Researcher: The target is the antitoxin HicB from Actinomyces.

Target sequence: MSTYTVTVTREADAWLAQCDQEPTAHTWAPTLVALRHAIIDAIILAADLPDDAVVDMRLTAGDDLGDDVVRAIELGNRRADLHAAQVALREDTLASVRDLLDAGYSVRDVAGAVGLSPGRVTQIA

Starting minibinder sequence: MGEEEREILEGVEENFKDEREREEALRKVRELFELIRKVGVSEEFYREIANGLKRTVKEPKRFVRALEVYRGQVQYIKFLKARQ

Co-folded model of the target and the binder:
Amino acid sequence: MSTYTVTVTREADAWLAQCDQEPTAHTWAPTLVALRHAIIDAIILAADLPDDAVVDMRLTAGDDLGDDVVRAIELGNRRADLHAAQVALREDTLASVRDLLDAGYSVRDVAGAVGLSPGRVTQIA
Amino acid sequence: MGEEEREILEGVEENFKDEREREEALRKVRELFELIRKVGVSEEFYREIANGLKRTVKEPKRFVRALEVYRGQVQYIKFLKARQ
């Protein structure tokens, strides 16, 4: 589950957003790309996070959005989940490679265990 | 102008070294407080905006980001009130 969920609604020519966990983190934008950036900045300010914080958030479609937009938002969330899992796996792989090498396992044994080439394992070290 | 707006404008004068950036920030602060007066926000939210701007004015990039965020937040409230 994402740390922050953001409800998106439409008003005239504007996209509106409000964070469920930080209700003062609300904003608008003329496009959904701009809205994603604006709401992240609002969350950073409302939650007093560092300027370069990576904000774990997902969009949730409000009740007034058309089915095509709802499905697109859901697809975007699925894509984000897959990406996050891939990043986490990459980070876990790096940590495991270094731990096993430090423990004295050979490069080829580490490579075989994590499913990388021996060259890639050496590069990580 | 209100006391909070005055203090914030003074902070911009003291902390923004580049003349162009300073003049733009001054303009944006005045525009934000004018928008706040036109839209009307709760006393609690008004104080949150003022405190956030005072807290960040010594770091110009952070201050400008906060200005844009608060402007978006007040504009959001304007959109909601227009529904009525």

Modeller: Every structure and binding change here is computed rather than measured, reflecting how a structure prediction model rates each variant's interface.

Researcher: The first step is Tyr76Asn, in the binder's fourth helix. The tyrosine rests against target Leu16, His26 and Thr27. What happens?

Modeller: The predicted effect is negative, so the starting design remains the baseline. Asparagine hydrogen-bonds to His26 and the Thr27 backbone but loses Leu16. Those bonds apparently cannot make up for the ring's broad surface.

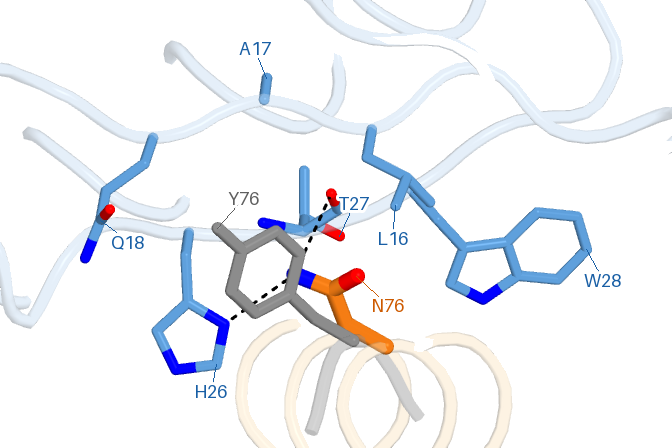
Tyr76Asn near target Leu16, His26 and Thr27, with the old side chain gray, the new one orange and target residues blue. Each close-up shows one of several predicted models, with close polar atoms joined by dashes; the text counts only contacts that most of the models share.

Researcher: What about Arg55Tyr, in the third helix, where the arginine has no stable contact with the target?

Modeller: The prediction is neutral, and Arg55 stays. Tyrosine finds no lasting partner either, which probably explains why.

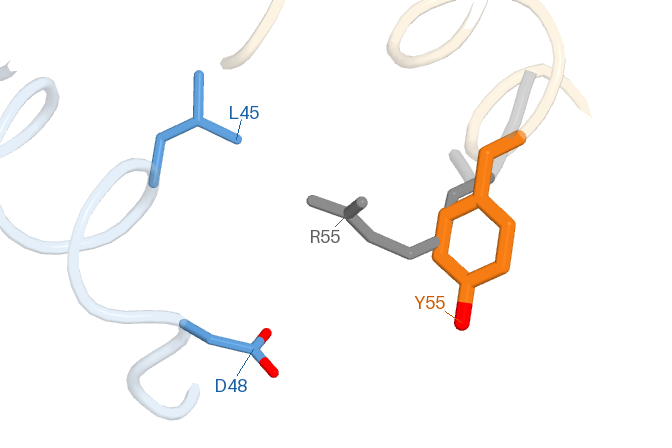
Arg55Tyr, shown with target Leu45 and Asp48.

Researcher: In the fourth helix, Phe79Asn replaces a ring touching target Glu11, Ala14, Leu16 and Trp28.

Modeller: Predicted binding hardly moves, so the baseline stands. Asparagine keeps only Leu16, suggesting that the ring's other contacts are dispensable.

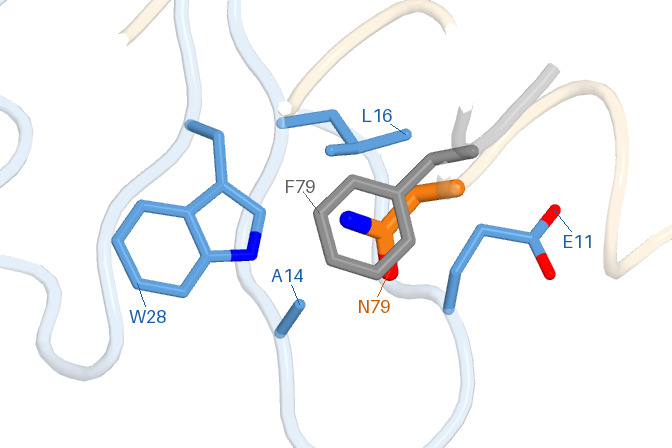
Phe79Asn beside target Glu11, Ala14, Leu16 and Trp28.

Researcher: And Arg65Asn, on the same helix? The arginine forms salt bridges with target Asp41 and Asp51 and hydrogen-bonds to the Asp51 backbone.

Modeller: No real change is predicted, and Arg65 is retained. Asparagine gives up all those contacts, while binder Tyr76 gains a hydrogen bond to target Gln18. That may compensate, or the salt bridges may contribute little.

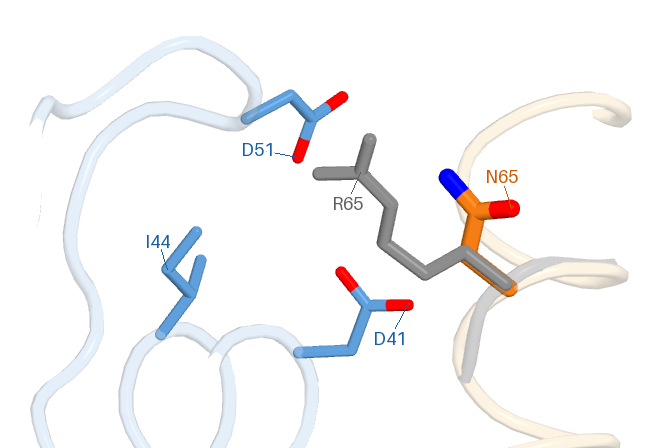
Arg65Asn with target Asp41, Ile44 and Asp51.

Researcher: Glu48Tyr changes a third-helix glutamate that just grazes target Thr24. How does it fare?

Modeller: Its predicted effect is positive, and Tyr48 enters the baseline. The tyrosine lies against Thr24, probably covering it better than a flexible, charged side chain can.

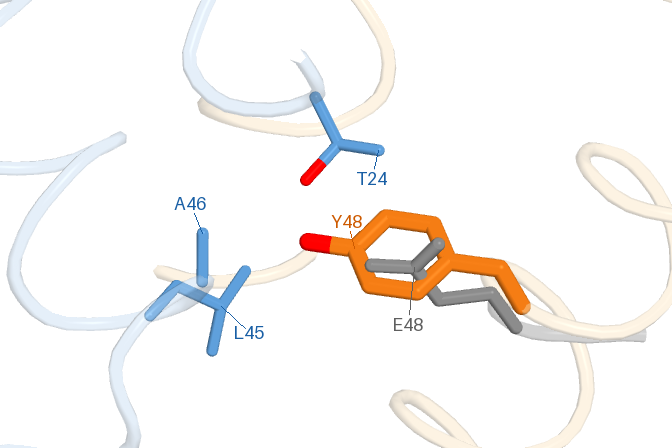
Glu48Tyr near target Thr24, Leu45 and Ala46.

Researcher: Next is Arg62Ile, in the fourth helix. The arginine pairs with the charges of target Asp48 and Asp51.

Modeller: This comes out level with the baseline and is not adopted. Isoleucine still touches Asp51, and the lost salt bridges seem to matter little.

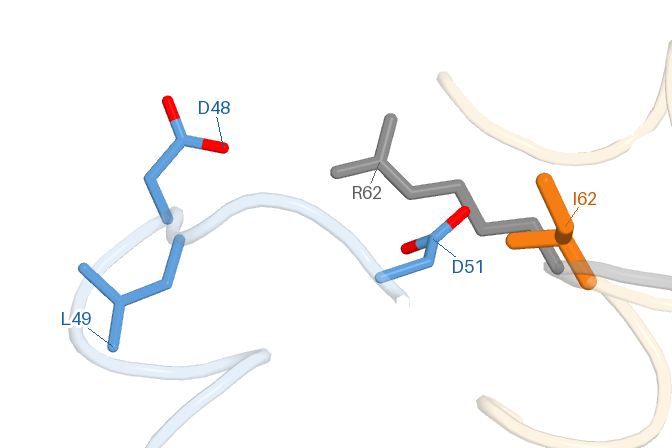
Arg62Ile beside target Asp48, Leu49 and Asp51.

Researcher: What does Gln73His do? This fourth-helix glutamine hydrogen-bonds to the backbone of target Thr24 and leans on His26.

Modeller: The predicted effect is strongly negative, so glutamine stays. Histidine bonds to the target backbone at Thr24 and His26 and touches Ala25 and His26. Binder Tyr48 also gains a hydrogen bond to Thr24, but binder Ile77 loses His26. Despite the added bonds, a rigid ring may fit poorly so close to the target's backbone.

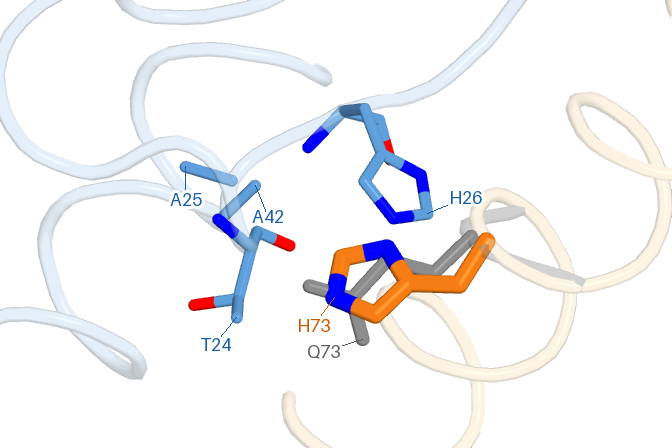
Gln73His among target Thr24, Ala25, His26 and Ala42.

Researcher: Glu59Arg reverses a charge in a binder loop, where the glutamate has no regular target partner.

Modeller: Here the predicted effect is positive, and Arg59 is carried forward. It makes no stable contact itself, but binder Arg62 gains hydrogen bonds to the backbone of target Ile44 and Leu49. A more positive loop may suit the target's acidic patch around Asp48 and Asp51, though any such effect is indirect.

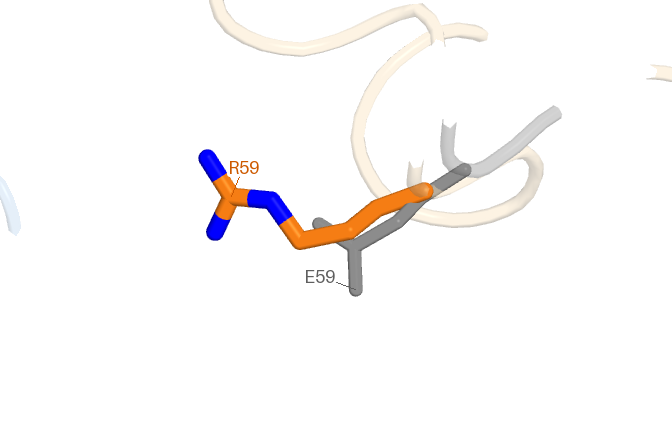
Glu59Arg, with no target residue close enough to draw.

Researcher: How about Val69His? The valine, in the fourth helix, nestles against target Asp41, Ala42 and Leu45.

Modeller: A large negative effect is predicted, and Val69 remains. The binder can no longer be placed reliably on the target, so the new contacts are unknown. Histidine is probably too bulky and polar for this spot against the target's helix.

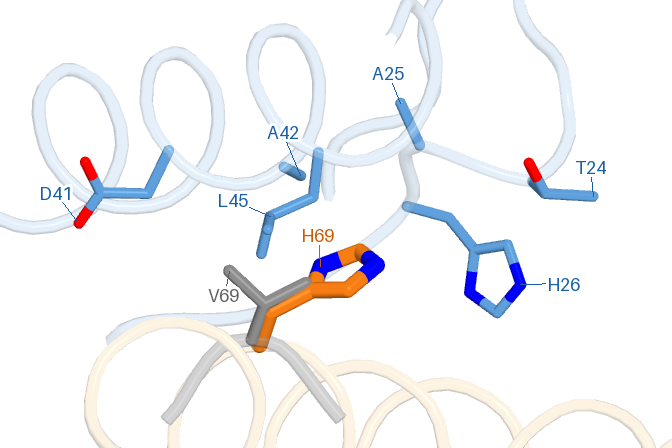
Val69His, shown with target residues including Asp41, Ala42 and Leu45.

Researcher: Glu5Leu is in the first helix, where the glutamate does not engage the target.

Modeller: The predicted effect is neutral, leaving the baseline as it is. Leucine makes no contact either, as expected so far from the interface.

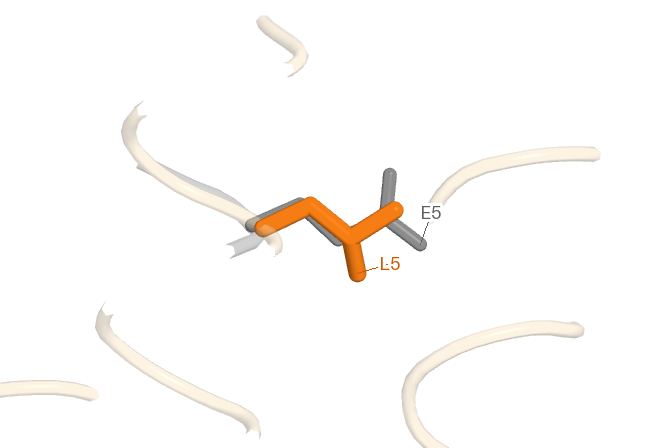
Glu5Leu, with no target residue within drawing range.

Researcher: Now take Gln73Ser. The glutamine still bonds to the backbone of target Thr24 and touches His26.

Modeller: This replacement has a positive predicted effect and joins the baseline. Serine hydrogen-bonds to the His26 backbone. Binder Phe45 now meets target Thr24 and His26, and binder Tyr48 bonds to Thr24, although binder Tyr70 leaves target Leu45. With serine ahead of glutamine and histidine far behind, a small side chain plausibly lets the neighbouring rings settle closer.

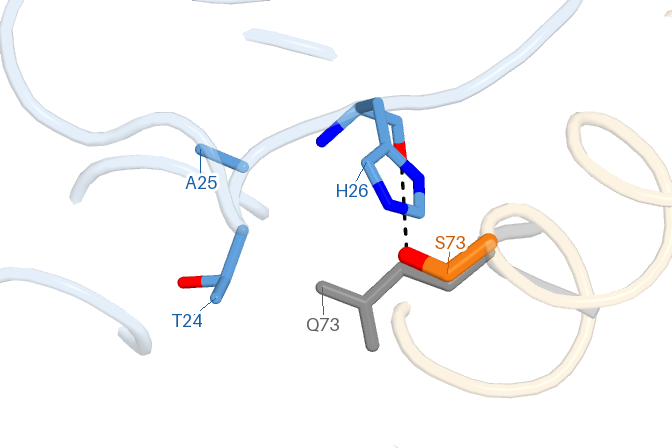
Gln73Ser beside target Thr24, Ala25 and His26.

Researcher: What follows from Phe79Ile? In this baseline the ring contacts target Ala14, Leu16 and Trp28.

Modeller: The prediction is essentially unchanged, so Phe79 stays. Isoleucine touches target Glu11, Leu16 and Trp28, and binder Leu80 also reaches Leu16. An aromatic ring seems optional here.

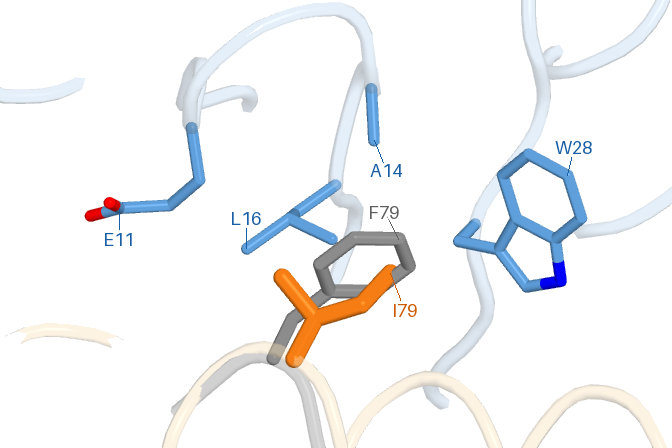
Phe79Ile with target Glu11, Ala14, Leu16 and Trp28.

Researcher: Tyr76Val puts a branched, nonpolar side chain where the tyrosine covers target Leu16, His26 and Thr27.

Modeller: That step is predicted to be negative, and the tyrosine is kept. Valine touches the same residues. Elsewhere, binder Ser73 takes over from Phe45 against target His26, and binder Tyr70 from Arg65 against target Leu45. Since asparagine also falls short, the ring's size and shape probably matter.

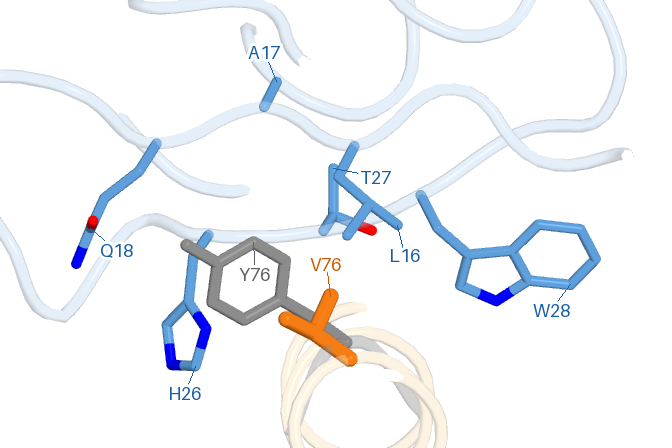
Tyr76Val near target residues including Leu16, His26 and Thr27.

Researcher: And Arg55His? The arginine now brushes target Leu45 and Asp48.

Modeller: Predicted binding is about the same, and the baseline holds. Histidine has no persistent contact, so those glancing touches probably add little.

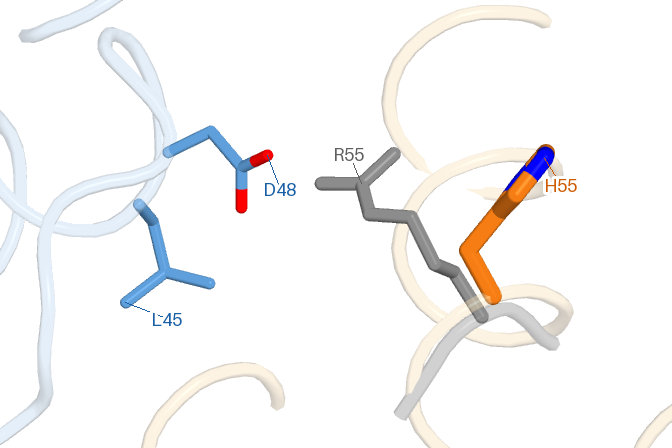
Arg55His, shown with target Leu45 and Asp48.

Researcher: Phe79Leu replaces the ring lying against target Ala14, Leu16 and Trp28. What is the result?

Modeller: It has a neutral predicted effect and is set aside. Leucine keeps Leu16 and Trp28. Alongside asparagine and isoleucine, it points to a tolerant position.

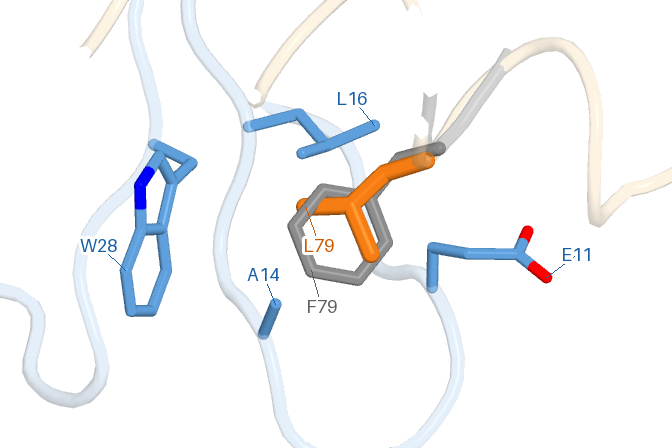
Phe79Leu beside target Glu11, Ala14, Leu16 and Trp28.

Researcher: Consider Arg62Met. The arginine now bonds to the backbone of target Ile44 and Leu49, besides its salt bridges with Asp48 and Asp51.

Modeller: The prediction barely shifts, and Arg62 stays. Methionine rests on target Leu45 and Asp51. Binder Arg55 picks up the Asp48 salt bridge and bonds to the Leu45 backbone. Binder Tyr48 trades its Thr24 hydrogen bond for contact with target Ala46, while binder Arg65 loses Leu45 and its Asp51 salt bridge. The gains and losses may roughly cancel.

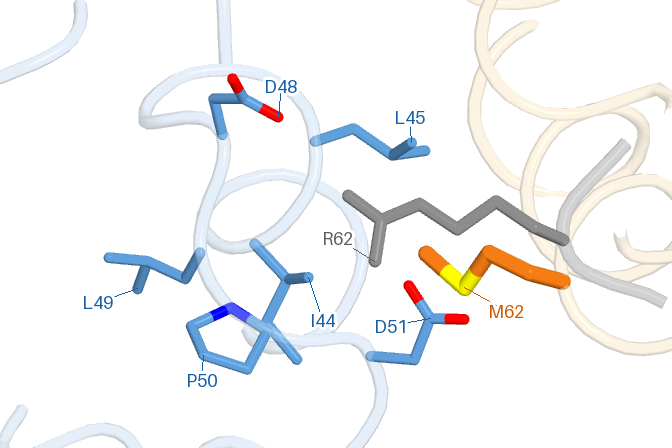
Arg62Met among target residues including Ile44, Leu45, Asp48 and Asp51.

Researcher: What about Ile77Tyr, where the fourth-helix isoleucine sits against target His26?

Modeller: The predicted effect is negative, so Ile77 is retained. Tyrosine holds no stable target contact. Binder Phe45 loses target Thr24, Tyr70 replaces Arg65 against target Leu45, and Ser73 gains a hydrogen bond to target His26. The larger ring may not fit where isoleucine does, unsettling its neighbours.

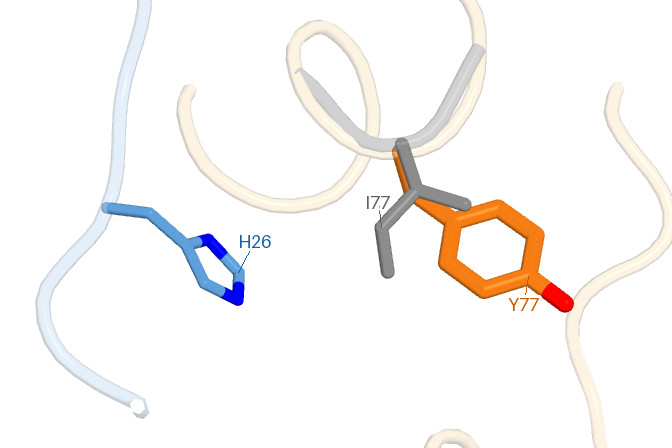
Ile77Tyr near target His26.

Researcher: Which design is best overall?

Modeller: The one carrying Glu48Tyr, Glu59Arg and Gln73Ser. Its predicted binding is far better than the starting design's, and its interface is modelled with confidence.

Final sequence: MGEEEREILEGVEENFKDEREREEALRKVRELFELIRKVGVSEEFYRYIANGLKRTVKRPKRFVRALEVYRGSVQYIKFLKARQ

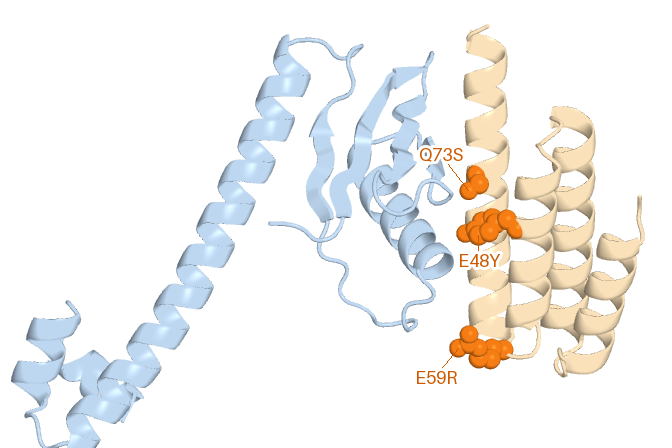
The final complex, with the target pale blue, the binder pale orange and side chains that differ from the start as orange spheres.

Researcher: So what does this target want from a binder?

Modeller: The predictions favor an interface carried by the middle of the binder's fourth helix. That means compact, nonpolar Val69 against target Asp41, Ala42 and Leu45, and small, polar Ser73 at the backbone of target His26. It also means the broad ring of Tyr76 across target Leu16, His26 and Thr27, with aliphatic Ile77 beside His26. In support, they favor tyrosine at binder position 48, against target Thr24, and arginine over glutamate at loop position 59.

Binder positions 5, 55, 62, 65 and 79 tolerate the single replacements tried, even when salt bridges disappear. The predictions argue against histidine at 69 or 73, a smaller side chain at 76 and tyrosine at 77. At these central positions, fit appears to count for more than extra hydrogen bonds.